# A nanobody against bacterial single-stranded DNA-binding protein

The target is a bacterial single-stranded DNA-binding protein, a type of protein that coats and protects exposed DNA strands.

Target sequence: MLNITATGNLVADPEQNTVQTSQGNLEVTKMRLLVNKKKGQEEIVTALDCSIWGNKGNPAMAYLKKGDQVTIAGAGNINTFTKQNGEAGASIEVNVQEYSLPPKPKEVNWQSSPRVPETNELPF

Starting nanobody sequence: QVQLQESGGGLVQAGSSLRLACAATGSLEDIVTMGWYRQAPGKQRGMVAIITIRGTTNYADSVKGRFTISRDNAKNTVYLQMNSLKPEDTATYYCHADKLLIRGGYRGVDNYWGQGTQVTVSS

The predicted pose of the binder on its target:
């Protein structure tokens, strides 16, 4: 098993989808993490495609946003492919087992928060 | 601790609608999601719909376009509007909540479940 621990910044808000399995539906939360490393005067950017399976990803959906710094740990995999221009490509995938959350904003509570979409949304 | 009480289940004909309600009581601070899961005989409990504290929703593919999750903050209640019900929607429906916790330097969640309400859809 390849284990990866990394700290980086989110490209976009996390997104959650449902995967149908033989045992029923299972949610998966996806997020892409950019890890920057300086080498001399150059900056190397490594992208990690992170997946959080099951309800473990619900805190990420609730608290994480584009640009947030996140530390993740999990099982890694490297996929290789051929790009349309014929060059080799690779992606680093992580099945996330643990991840960090930012400090909770005081105004983000179940009972205090959802009045902002005060116009056309359902009563949230 | 959080207590969840479901209501609104029943026996209906295919094509009918039902609205499930889940009332939450207790210590509701730090709830980050609420949602509905269902379990048919011989299957594991599966996600149907979730709503986050910021109002973001997610649905199982099999119910998209037919089911709608919503919440009423004044009543601390989450609803599942189920339209165009099919026999394959027959299951015990459970309300679920995740409450954010800090455990030994790790941020985790506690899971809370209701007792379940039966939905039966006859053909």
């Amino acid at each position: 098993m390849l284990n990866i621990t990394a700290t980086g910044n989110l490209v976009a808000d996390p997104e959650q989808n449902t995967v149908q399995t033989s045992q029923g539906n299972l949610e998966v939360t996806k997020m892409r993490l950019l890890v920057n490393k300086k080498k001399g005067q150059e900056e190397i950017v490594t992208a990690l495609d992170c997946s959080i399976w099951g309800n473990k990803g619900n805190p990420a959906m609730a608290y994480l946003k584009k640009g947030d710094q996140v530390t993740i740990a999990g099982a890694g995999n490297i996929n290789t492919f051929t790009k349309q221009n014929g060059e080799a490509g690779a992606s680093i995938e992580v099945n996330v087992q643990e991840y960090s959350l930012p400090p909770k904003p005081k105004e983000v509570n179940w009972q205090s928060s959802p009045r902002v979409p005060e116009t056309n949304e359902l009563p949230f | 601790q959080v207590q969840l009480q479901e209501s609104g289940g029943g026996l209906v004909q295919a094509g009918s609608s039902l609205r499930l309600a889940c009332a939450a009581t207790g210590s509701l601070e730090d709830i980050v999601t609420m949602g509905w899961y269902r379990q048919a005989p011989g299957k594991q409990r599966g996600m149907v719909a979730i709503i986050t504290i910021r109002g973001t929703t997610n649905y199982a593919d099999s119910v998209k376009g037919r089911f709608t999750i919503s919440r009423d903050n004044a009543k601390n209640t989450v609803y599942l509007q189920m339209n165009s019900l099919k026999p394959e929607d027959t299951a015990t429906y459970y309300c679920h909540a995740d409450k954010l916790l800090i455990r030994g330097g790790y941020r985790g969640v506690d899971n809370y479940w209701g007792q379940g309400t039966q939905v039966t859809v006859s053909s």

The site on the target includes a helical stretch from N55 to Y63, strand and loop residues between Q16 and E27, and a long loop from L101 to P114. Numbering is sequential along each chain and follows no antibody scheme. CDR1, CDR2 and CDR3 are the nanobody's binding loops.

All structures and binding effects here come from computation rather than experiment. Each design is built on, and compared with, the best so far, called the reference. Swaps are always in the binder, and target residues are labelled as such.

## CDR1 and its neighbouring loops

The first design is V32R/G55V, in CDR1 and CDR2. The starting nanobody cannot be placed reliably on the target, so neither old residue has known partners. The design is predicted to bind more weakly. Its placement is also uncertain, leaving no contacts to explain the loss.

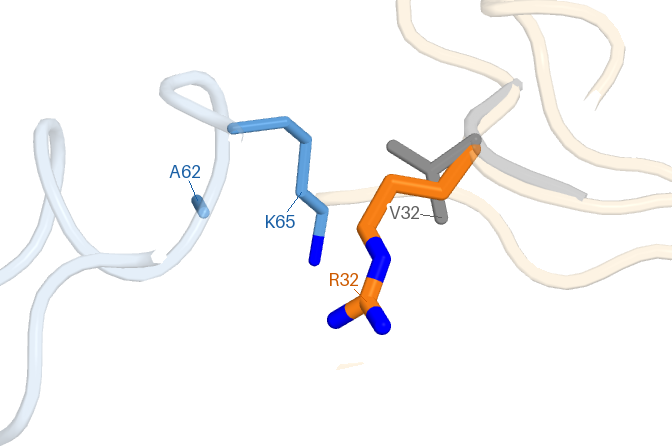
V32R near target A62 and K65, with the old binder overlaid on the new pose, the old side chain gray, the new one orange and target residues blue. Dashes in these pictures mark polar contacts in a single prediction; the text follows the consensus of the predictions, so the two can differ.

I53P/N111T changes CDR2 and CDR3, again with no old contacts to consult. It underperforms in silico and finds no settled pose. Proline may restrict the CDR2 backbone unfavorably, but its effect cannot be separated from the threonine's.

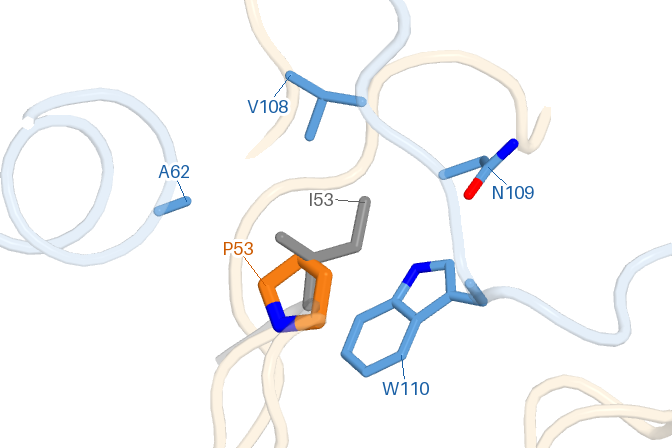
I53P near target A62, V108, N109 and W110, with the old binder overlaid on the new pose.

E29N/V32I removes a charge and enlarges a hydrophobic side chain in the still unplaced CDR1. Predicted affinity is higher, and this becomes the reference. A defined pose now appears, with I32 against target P59, A62 and Y63, while N29 has no consistent partner. Isoleucine's extra carbon plausibly fits this nonpolar helix face better, though losing the glutamate may also help.

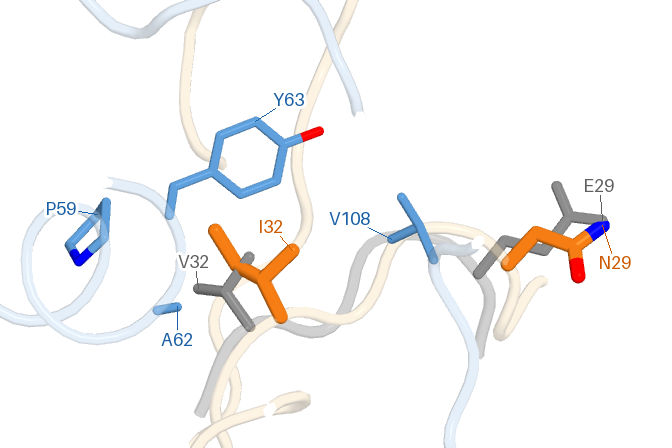
E29N/V32I with target P59, A62, Y63 and V108.

G55S/I102F alters a CDR2 glycine with no regular target contact and a CDR3 isoleucine that grazes target K104. Predicted binding is about the same, so neither swap is kept. F102 rests against target K104 and S55 brushes target V116, but this added contact brings no evident benefit.

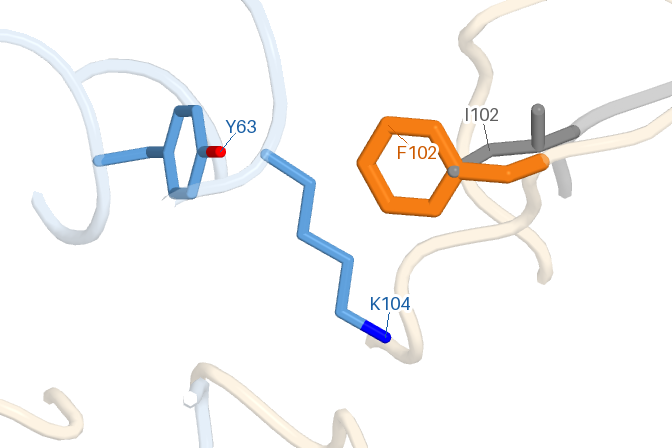
I102F with target Y63 and K104.

## Where CDR2 meets the target

I31L/R54F/N58T changes three contact residues. I31 lies against target W110. R54 leans on target A62 and hydrogen-bonds to the backbone of target A62 and L64, while binder N58 hydrogen-bonds to both backbone and side chain of target Q16. The result is a large predicted loss, with no dependable pose. Phenylalanine cannot replace arginine's hydrogen bonds, which is one likely cause, although this design isolates none of its swaps.

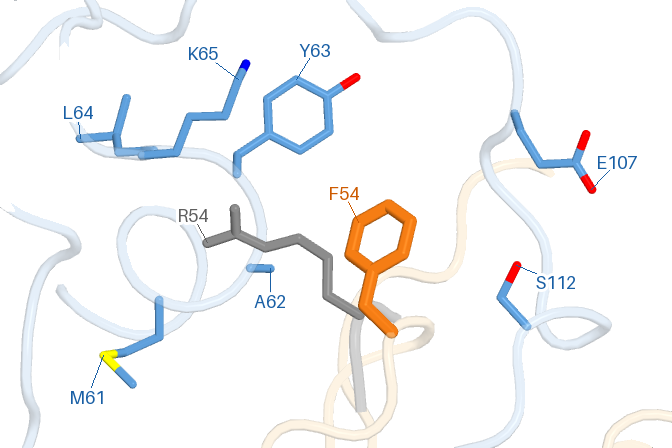
R54F overlaid on the reference pose, near target A62, Y63, L64 and K65.

I50H/N58S replaces the isoleucine that touches target N58 and the binder asparagine that bonds to target Q16. This is a poorer predicted binder, and its position on the target is unclear. Serine may be too short to keep the asparagine's bonds, or histidine may fit badly in the isoleucine's space.

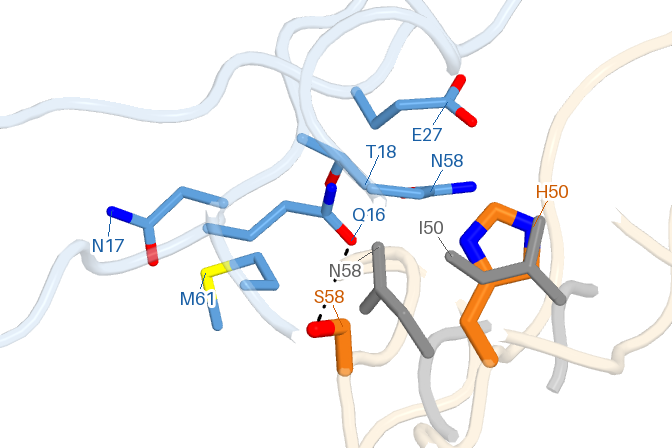
I50H/N58S with target Q16, T18, E27, N58 and M61.

In I53E/N58Y, the outgoing isoleucine sits against target V108 and N109, and the asparagine is again the partner of target Q16. The design is predicted to bind far more weakly, and no new contacts can be trusted. A carboxylate beside a valine could be costly, as could a bulky ring in place of a small hydrogen-bonding amide.

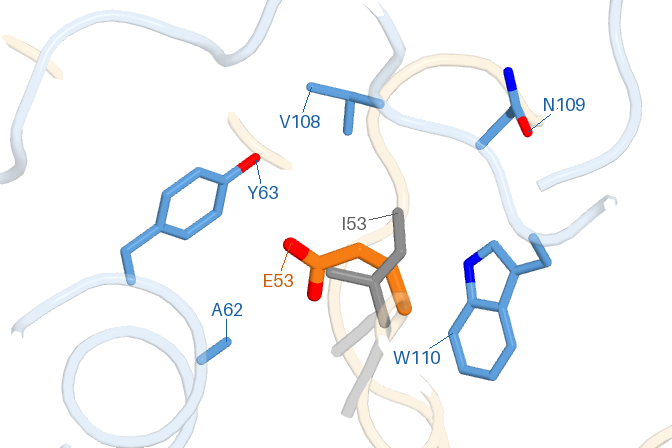
I53E with target A62, Y63, V108, N109 and W110.

R54Y changes only the arginine that bonds to the backbone of target A62 and L64. Predicted affinity is much lower and the pose becomes uncertain, this time through a single swap. Backbone carbonyls at the end of a helix suit arginine's positive charge and several hydrogen-bond donors, and a rigid tyrosine probably cannot reproduce that arrangement.

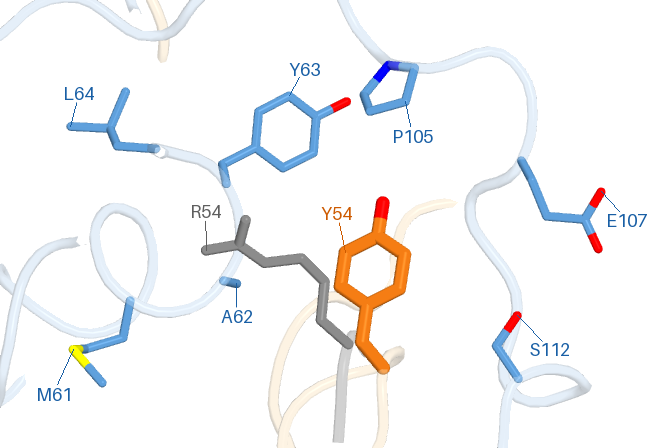
R54Y overlaid on the reference pose, near target M61, A62, Y63 and L64.

## CDR3 between the helix and the long loop

D98S/R103G/R107M removes three charges from CDR3. D98 skims target N55, N58 and P59, R103 has no stable partner, and R107 lies on target P103. The design underperforms the reference in silico and cannot be placed with confidence. Glycine may loosen the loop, but the contacts do not identify a cause.

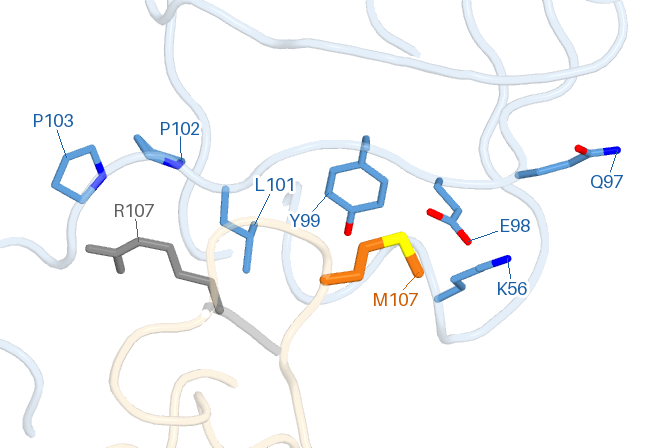
R107M overlaid on the reference pose, near target Y99, L101, P102 and P103.

D98H swaps just that aspartate, with its glancing contact to the target helix. The design is predicted to bind more tightly and becomes the reference. H98 settles against target N55 and P59, suggesting that a larger, mostly neutral ring fills space the aspartate leaves open. The gain comes even though I32 loses touch with target A62 and binder D61 loses a backbone hydrogen bond to target T18.

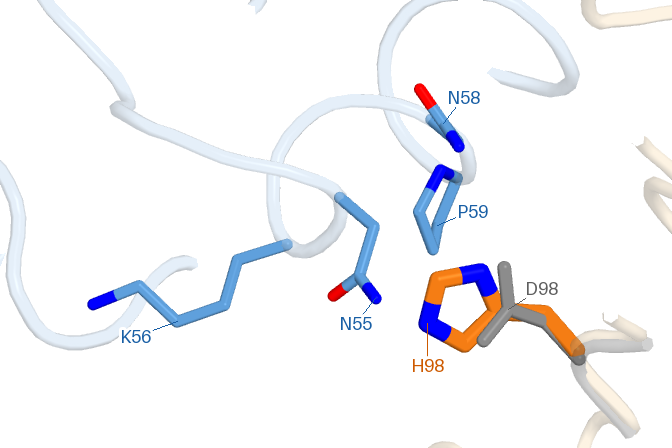
D98H with target N55, K56, N58 and P59.

D30T/R107M replaces two charged residues. D30 forms a salt bridge with target K104, and R107 now bonds to the backbone of target L101 while resting on target P103. The pair gives a predicted gain and is carried forward. M107 meets target Y63, and T30 just reaches target V108. Elsewhere, N29 gains a backbone-to-backbone hydrogen bond with target W110 and I32 regains target A62, although R54 comes near the like charge of target K104. Nonpolar packing and backbone pairing may outweigh the lost polar bonds, but neither swap can claim the credit alone.

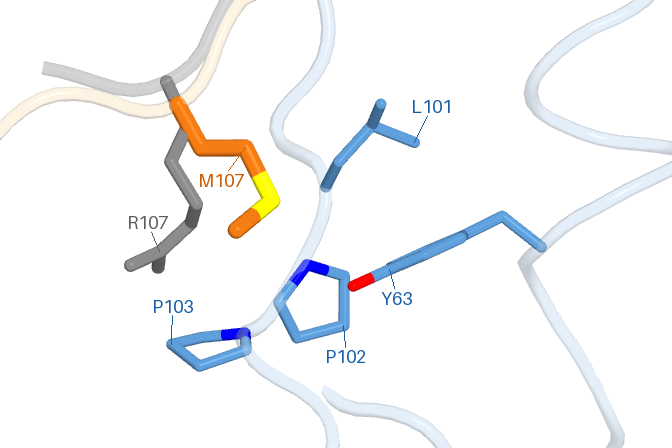
R107M with target Y63, L101, P102 and P103.

## Around target Y63, V108 and W110

L28S/R54G/Y59H involves two light contacts, L28 with target W110 and Q111, and Y59 with target T18. R54 here bonds to the backbone of target A62, Y63 and L64. The design is a far poorer predicted binder, without a reliable pose. Given the result of R54Y, removing the arginine is the likeliest cause.

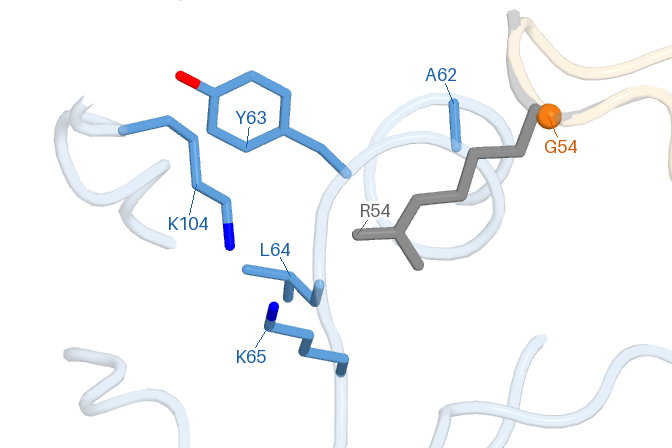
R54G overlaid on the reference pose, near target A62, Y63, L64, K65 and K104.

L28V/I53Y/I102R changes the same leucine, along with I53, which lies against target V108, N109 and W110, and I102, which has no lasting contact. It outperforms the reference in silico and takes its place. Y53 spans target A62, V108 and W110, V28 presses on target Q111, and R102 only grazes target K104. Framework V78 gains contact with target W110, while I32, I50 and T52 lose target A62, N58 and M61, respectively. An aromatic ring bridging helix and loop is an attractive explanation, though the three swaps are not separated.

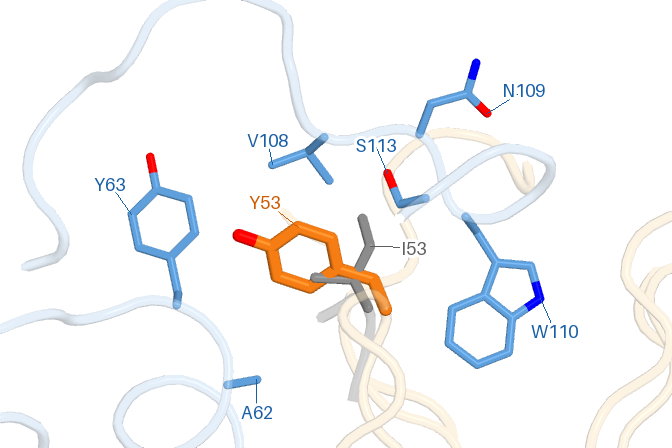
I53Y with target A62, Y63, V108, N109 and W110.

L100I/V109M varies two hydrophobic CDR3 residues, L100 on target Y63 and V108, and V109 on target P59 and L101. Predicted affinity hardly moves, and the reference stays. Both new residues keep those partners, and M109 adds target Y99. These positions seem to accept more than one nonpolar shape.

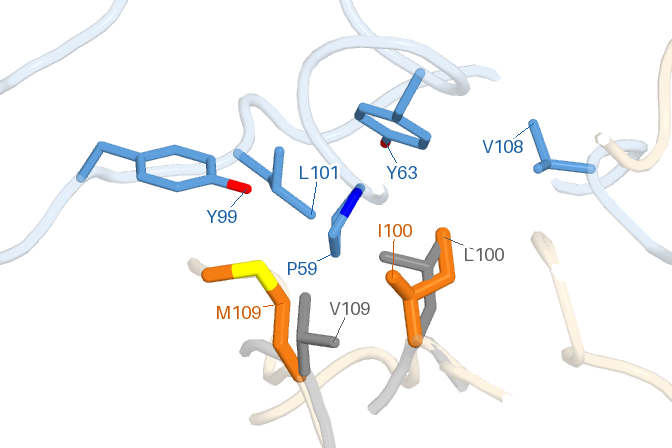
L100I/V109M with target P59, Y63, Y99, L101 and V108.

In N29M/M107T, the old asparagine pairs its backbone with target W110, and the old methionine now lies on target L101 and P103. The design performs about equally in silico and is not adopted. M29 keeps the backbone bond, which needs no particular side chain, and adds contact with target Q111. T107 retains only target L101, so small opposing effects may cancel.

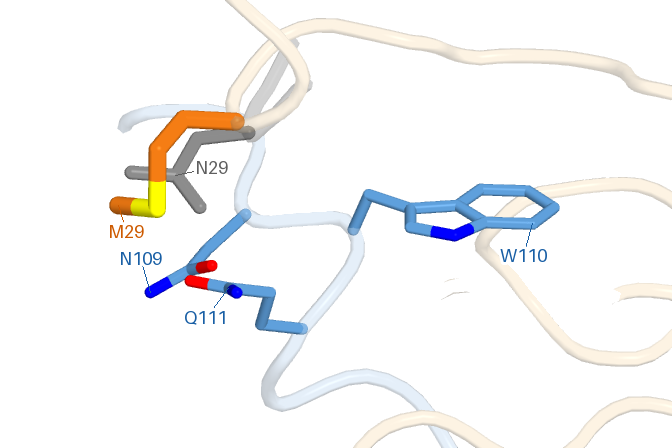
N29M with target N109, W110 and Q111.

I31L exchanges the isoleucine on target W110 for its isomer. Predicted binding is essentially unchanged, and I31 stays. Leucine covers the same ring. This suggests that the large loss with I31L/R54F/N58T comes from the CDR2 swaps, although that design has a different parent.

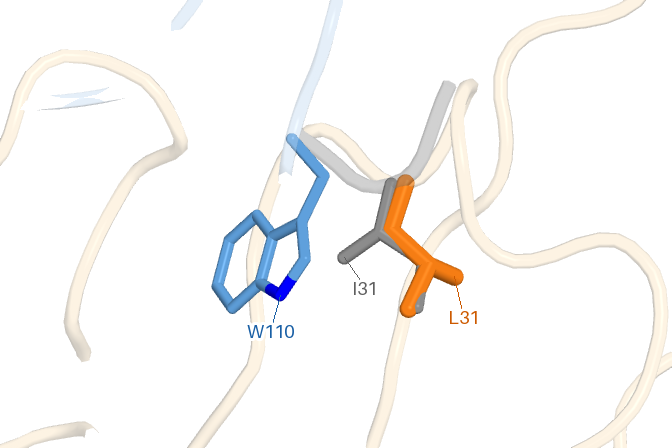
I31L with target W110.

I32D/L100Q puts polar side chains where I32 contacts target P59 and V108, and where L100 contacts target Y63 and V108. A large predicted loss follows, and the pose is no longer well defined. Burying a carboxylate and an amide on this nonpolar patch probably strips them of water without supplying new partners. Either swap, or both, could be responsible.

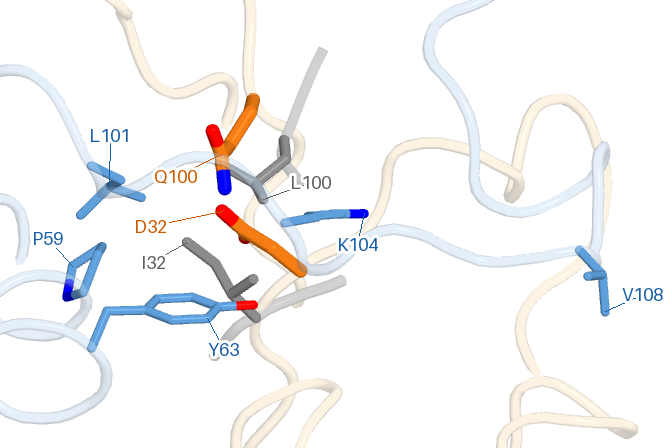
I32D/L100Q with target P59, Y63, L101, K104 and V108.

## The whole interface

The best design carries L28V/E29N/D30T/V32I/I53Y/D98H/I102R/R107M. It is predicted to bind far more tightly than the start, with a confidently modelled interface.

Final sequence: QVQLQESGGGLVQAGSSLRLACAATGSVNTIITMGWYRQAPGKQRGMVAIITYRGTTNYADSVKGRFTISRDNAKNTVYLQMNSLKPEDTATYYCHAHKLLRRGGYMGVDNYWGQGTQVTVSS

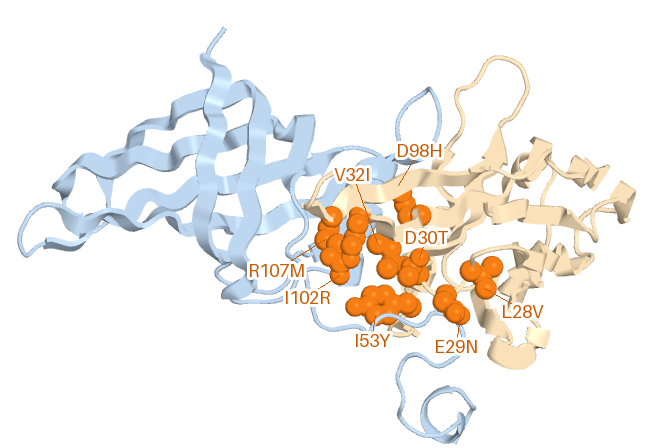
The final complex, with the target pale blue, the binder pale orange and side chains that differ from the start as orange spheres.

The predictions favor nonpolar cover for target P59, A62, Y63, L101, V108 and W110. That means aliphatic side chains at binder positions 31, 32, 100 and 109, with tyrosine at 53 and methionine at 107 supported only as parts of combined swaps. At 98, histidine is favored over aspartate against target N55 and P59.

They also favor keeping arginine at binder position 54, bonded to the target backbone at A62. Binder N58, facing target Q16, is probably worth keeping too, though it is never changed alone. Position 29 pairs with target W110 through its backbone and appears tolerant. The framework adds untested contacts, including Y37 with target E27 and N58, and Q44 with target Q23.

The predictions argue against replacing R54 with an aromatic residue or glycine and, less directly, against charge at 32, glutamine at 100, and proline or glutamate at 53. Similar hydrophobic residues at 31, 100 and 109 are tolerated but bring no predicted gain.